Student: A tryptophan sits in the helix that this antibody Fv faces on its target, a CFI-box-CTERM domain-containing protein from Selenomonadaceae.

Target: MGNDEVKTVAKDVLKNLNESQKENESEGCFITTAVCDSFNKPDDCYELTMFRHFRDNWLKNQPDGKELIKEYYNIAPKIVSTINKLPNASDIYMNIWLMYLKPCLKYIEANDNISCKNLYFKMVQDLKEKIV

Starting antibody: VH: QVQLQQPGAELVKPGASVKVSCKASGYTFEDGFIYWVKQRPGQGLEWIGRIQPYMDKTNYNQKFKGKATLTVDKSSSTAYMQLSSLTSEDSAVYYCAIFQSLIPDGFDYWGQGTSVTVSS VL: DIVMTQSQKFMSTSVGDRVSVTCKASQNIEYNLAWYQQKPGQSPKALIYSDTKRFSGVPDRFTGSGSGTDFTLTISNVQSEDLAEYFCQQNYSQPTTFGAGTKLELK

The predicted pose of the binder on its target:
């Protein structure tokens, strides 16, 4: 997958976010946003753009996609708020990146959306069990 | 299969420096924090600092700032701790240790320790 | 810094007994307590993490209990190979800190 294709997709996603509704869903990558924030990356960084594109253009079109996204929205803010209260929050976010999000991003870049879905929601379940 | 190999002993003179190695195998080196711990004879354990090889980010116990310097060589999967301006108070066993859990709440694997003896 | 206090430096016990090693944190450490065993001339060996969870390969006679600030490592049916020093550790806040240790002596 070429870097230019990914950058073009990223620009299209940013444009769509500006034009689509923004009540409770365009910011709905709570865990991924928190990880990028812990690295001092902006909300329009490459990583967040790619994960939002994955959610909006592939995941929600899967048979279980809308239900998974709904479950994520119900629990992800609690996970983030709980981690943020801990003095070791930055360590936890580094571990989330290395164990889950970095490999997920590699799957997205390789067009292996199924592996990305499986690993991302394994991450959500693991965090739910250990943090909440 | 995680292993952390350290040299067994280092004999050094006061005022000199020593560089203790910790060679890691059995996991992806960039994925974990490497911690360094000091144990003087008959005394407890003190955390010196840690390094994250992916970010090359270090954190030191304030007590050891200026005494210890932590580095890594990613190509050889080796962490290093340099101790400077050695005194007899630096004579101790030094361990490297890692943690590979989502929540860093205990050290899974420890090196066998390097006995540093500072002697005239 | 968070102070980890092990009030007993030495404990005597007999094979088959039940012994409890205590550790107190100077503040709530929210599931970030680990226990280690160290035999003479050896590196520490992890026993317990997250207050109560055993590391792989640790016999079930080792039990972690407590929460918040008060923690206990219990060794049921003490064996001669359990003669060692036991340390608690918090990894809630930097600097991570250890208790001073409790040496378990047989007899």

Tutor: Numbering runs sequentially along each chain, and that tryptophan is target W97. Every structure and binding outcome here is computed, not measured.

Student: Heavy S101 makes a backbone hydrogen bond to target N95, and light Y92 rests on target P87. With heavy S101P + light Y92V, would binding suffer?

Tutor: Yes, it is predicted to suffer, and no reliable pose emerges. Proline constrains the backbone and valine removes an aromatic ring, so either could be responsible.

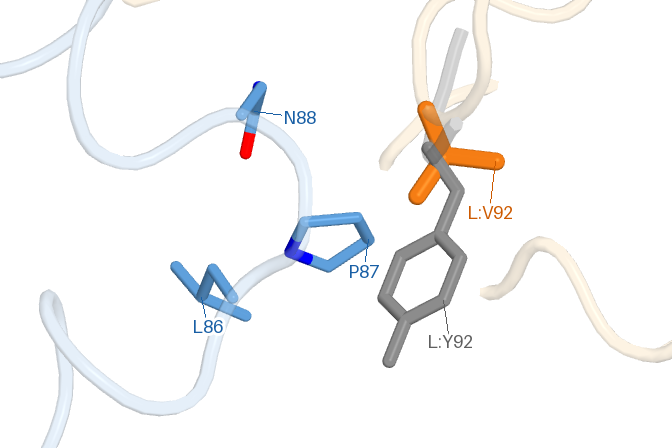
Light Y92V near target L86, P87 and N88, with the old side chain gray, the new one orange and target residues blue. The close-ups each come from a single predicted structure, whose polar contacts are dashed; the text follows the consensus of the predictions, so the two can differ.

Student: Heavy D31, in CDR-H1, grazes target L98. How does D31L affect affinity?

Tutor: Predicted affinity decreases. Pairing leucines sounds reasonable, but the pose becomes uncertain, and that faint contact doesn't explain why.

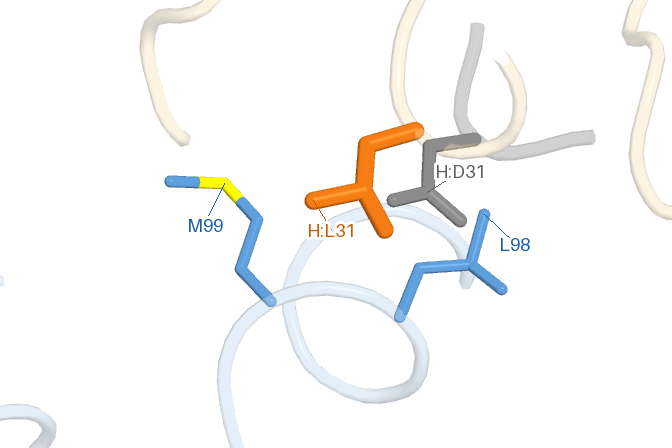
Heavy D31L near target L98 and M99.

Student: Would light Y92G alone, at the CDR-L3 contact with target P87, give me a better binder?

Tutor: No, a predicted worse one, without a dependable pose. Aromatic rings stack well on proline, and both valine and glycine probably forfeit that.

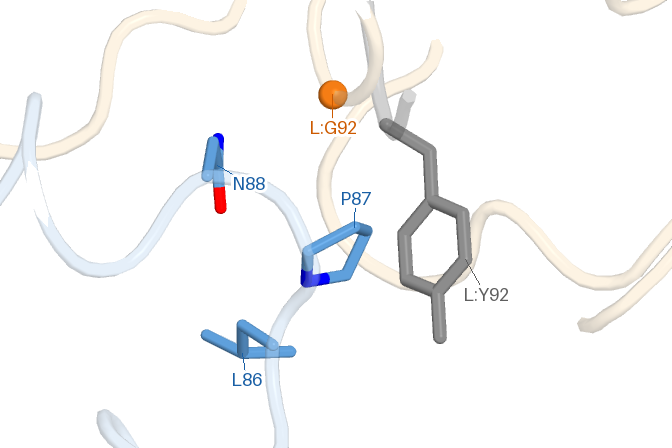
Light Y92G near target L86, P87 and N88.

Student: Heavy R50 forms a salt bridge with target D91. Heavy L102 contacts target N95, I96, M99 and L127, heavy I103 meets target I92 and I131, and light N32 brushes target N88. Would heavy R50N + L102W + I103G + light N32R hurt?

Tutor: Yes, modelled binding suffers, and the placement is unreliable. Lost charge pairing, crowding and lost packing are all plausible, but cannot be separated.

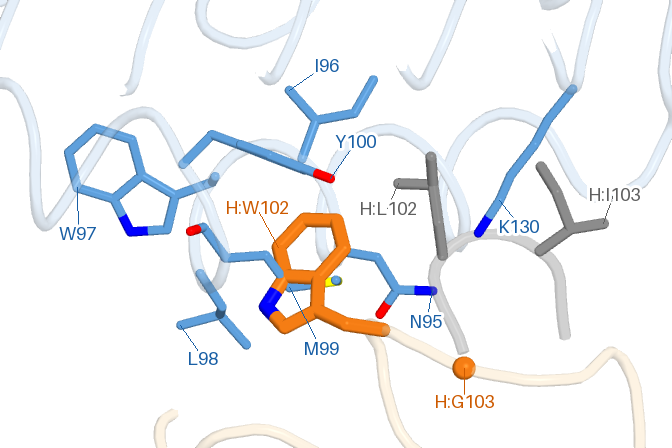
Heavy L102W + I103G, laid onto the earlier pose, near target N95, I96, W97, L98, M99, Y100 and K130.

Student: What does heavy L102V alone do at that same CDR-H3 position?

Tutor: Predicted affinity increases, making this the current lead. Valine keeps leucine's contacts, including the backbone hydrogen bond to target N95, and adds target Y100. Heavy S101 switches its hydrogen bond to target K130, which also gains a salt bridge from heavy D105, though CDR-H2 loses some packing. The shorter side chain may let the loop settle differently.

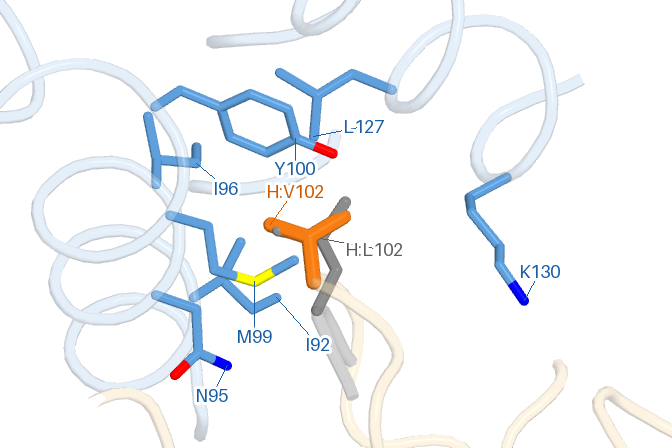
Heavy L102V among target I92, N95, I96, M99, Y100, L127 and K130.

Student: Would heavy D105S, at that salt bridge to target K130, make a better binder?

Tutor: No, a predicted equivalent, so D105 stays. Serine makes no lasting contact, while light N32 gains a hydrogen bond to target N88. The bridge appears dispensable.

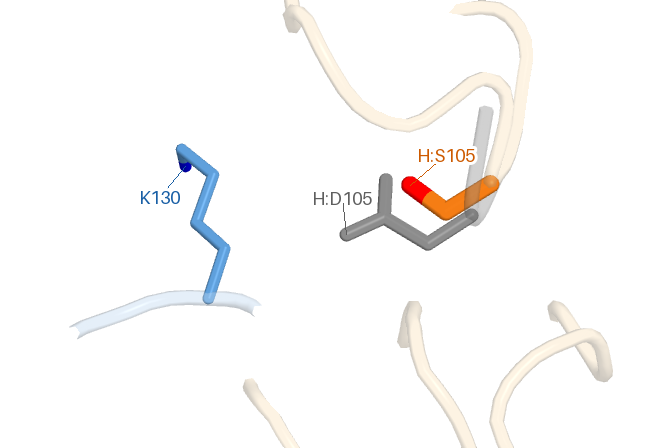
Heavy D105S near target K130.

Student: Light S93 lies against target P87. Would S93W weaken binding?

Tutor: No, it is expected to hold steady, and serine stays. Tryptophan meets the same proline, and light K53 gains a hydrogen bond to target K130's backbone. The extra bulk apparently adds little.

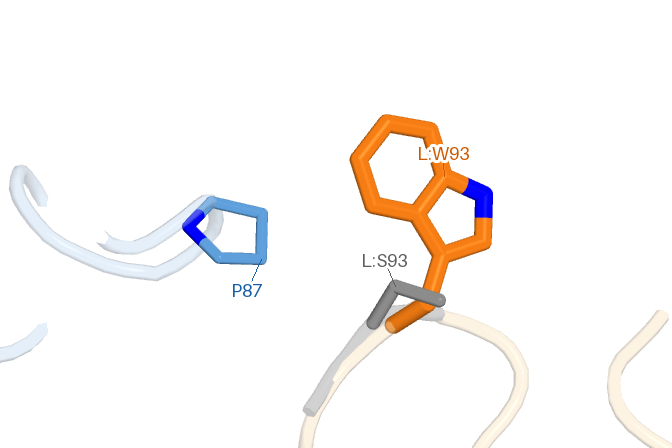
Light S93W beside target P87.

Student: Light N32, in CDR-L1, only skims target L86 and N88. How does N32F affect affinity?

Tutor: Predicted affinity rises sharply, and this becomes the current lead. Phenylalanine packs against L86, probably covering a greasy patch that the small, polar asparagine leaves exposed.

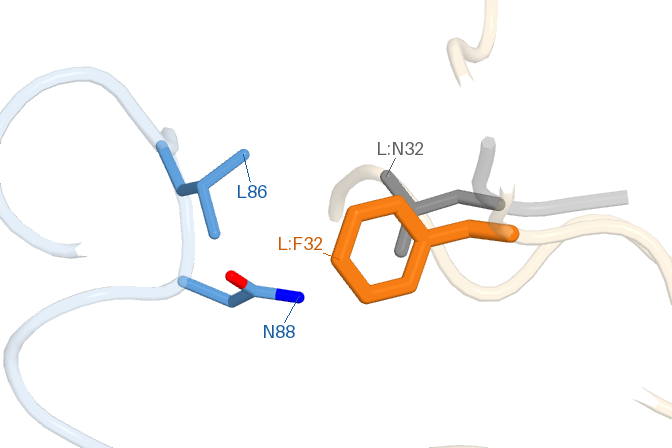
Light N32F near target L86 and N88.

Student: Heavy S101 hydrogen-bonds to target K130, and heavy P104 now rests on target I92. Would S101Q + P104T give me a better binder?

Tutor: No, a predicted worse one, so we drop it. Both new residues make only faint contact, and heavy V102 loses its bond to target N95 and its packing on target L127. The original pair may hold CDR-H3 in shape.

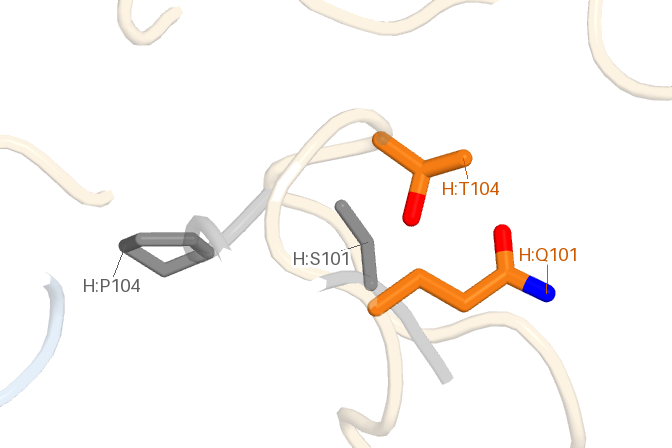
Heavy S101Q + P104T, with the old binder laid onto the new pose and no target residue close enough to draw.

Student: Light Y49, in the framework, grazes target K130. Would Y49D harm binding?

Tutor: No, modelled binding holds steady, and we keep tyrosine. Aspartate forms no salt bridge, perhaps being too distant. Light Y31 gains a hydrogen bond to the target backbone while light K53 loses one.

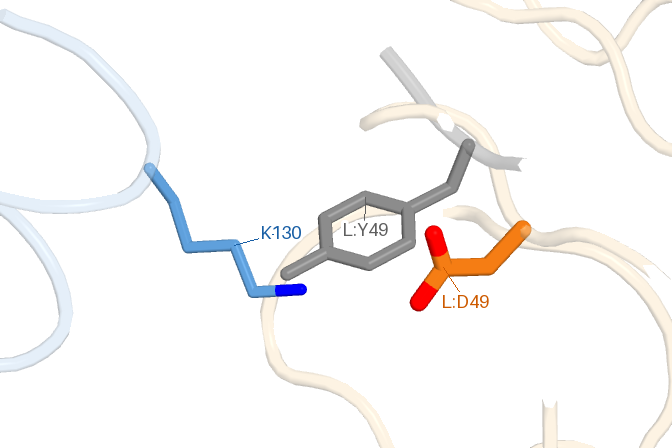
Light Y49D near target K130.

Student: Heavy Q52, in CDR-H2, just reaches target L98. What is the effect of Q52Y?

Tutor: Predicted affinity decreases, so glutamine stays. Tyrosine hydrogen-bonds to target D91 and packs on target M94, while light K53 loses its bond to target E129's backbone. These contacts don't clearly explain the decline.

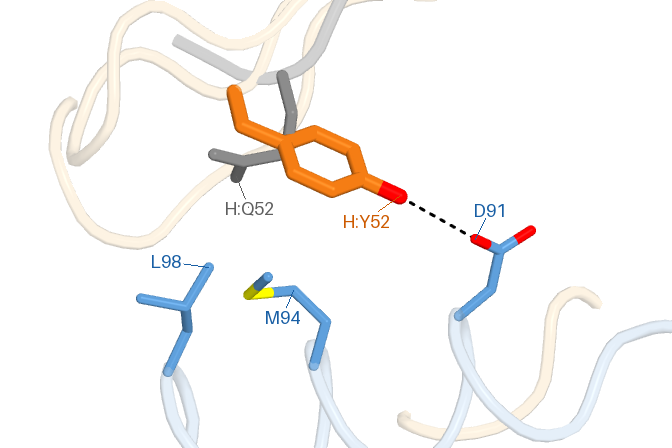
Heavy Q52Y near target D91, M94 and L98.

Student: Heavy Y54 lies against target L98 and K102, and light F32 against target L86. Would heavy Y54R + light F32G be an improvement?

Tutor: No, it is predicted to be far worse, and we discard it. Arginine puts positive charge beside K102, and glycine loses the L86 contact, although light Y31 picks it up. Repulsion and the missing rings may both contribute.

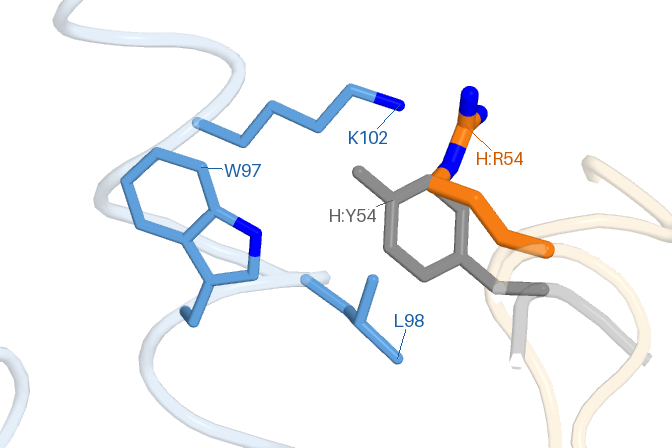
Heavy Y54R near target W97, L98 and K102.

Student: Heavy G32 has no stable contact, and light E30 skims target L86. Would heavy G32L + light E30K make binding suffer?

Tutor: No, predicted binding improves, giving a new current lead. Leucine brushes target M99, lysine still only skims L86, and heavy Q52 regains packing on target M94. Such modest contacts leave the cause unclear.

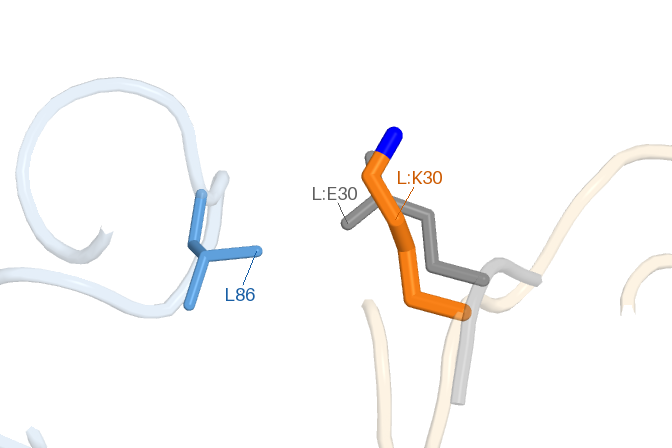
Light E30K near target L86.

Student: Heavy M55 packs on target M94, heavy F99 and Q100 graze target N95 and M99 respectively, and light S93 meets target P87. What about heavy M55N + F99S + Q100K + light S93T?

Tutor: Predicted affinity increases, so we carry this mutant forward. Threonine keeps P87, asparagine and lysine make slight contact, and serine none. Heavy Y54 now packs on target M94 and hydrogen-bonds to target W97, and heavy F33 reaches target N95, although contacts with target N88 and I92 are lost. Neighbors may be settling closer, but no single change can take credit.

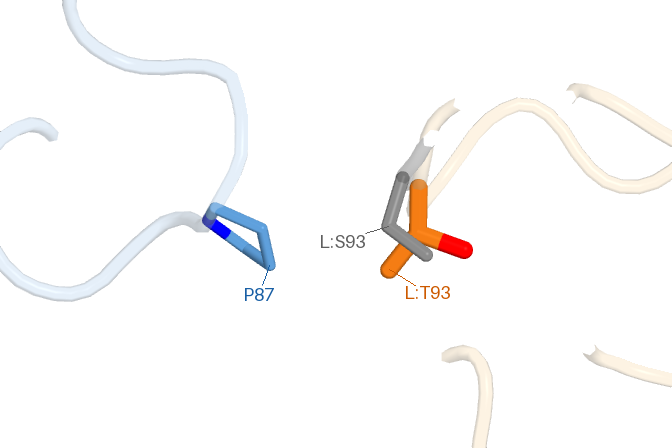
Light S93T beside target P87.

Student: Which design is best overall?

Tutor: That last mutant, with a confident modelled interface and predicted binding far better than at the start. It carries heavy G32L + M55N + F99S + Q100K + L102V and light E30K + N32F + S93T.

Final antibody: VH: QVQLQQPGAELVKPGASVKVSCKASGYTFEDLFIYWVKQRPGQGLEWIGRIQPYNDKTNYNQKFKGKATLTVDKSSSTAYMQLSSLTSEDSAVYYCAISKSVIPDGFDYWGQGTSVTVSS VL: DIVMTQSQKFMSTSVGDRVSVTCKASQNIKYFLAWYQQKPGQSPKALIYSDTKRFSGVPDRFTGSGSGTDFTLTISNVQSEDLAEYFCQQNYTQPTTFGAGTKLELK

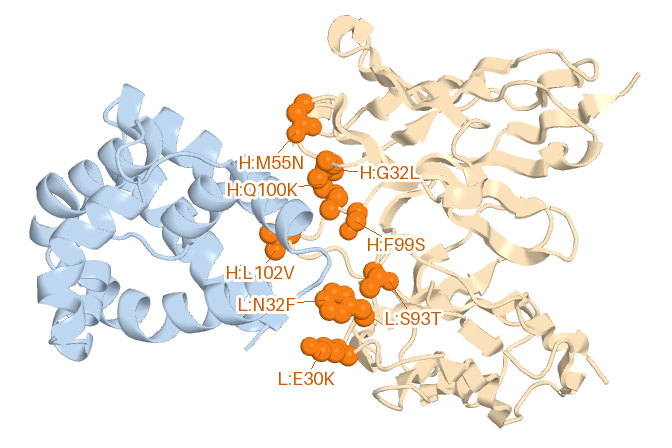
The final complex, with the target pale blue, the binder pale orange and the changed side chains as orange spheres.

Student: So what does this target want?

Tutor: The predictions favor aromatic rings at light 32 and 92, against target L86 and P87. They favor compact hydrophobic residues in CDR-H3: heavy V102 against target I96, M99, Y100 and L127, with its backbone bonded to target N95, and heavy I103 against target I92 and I131. Heavy F33 and Y54 cover the helix face from target D91 to K102, and heavy R50 pairs with D91, though these three and I103 are never tested singly.

Avoid stripping the light-chain rings, or placing leucine at heavy 31 or tyrosine at heavy 52. Combined changes also warn against disturbing heavy S101 and P104, or putting positive charge beside target K102.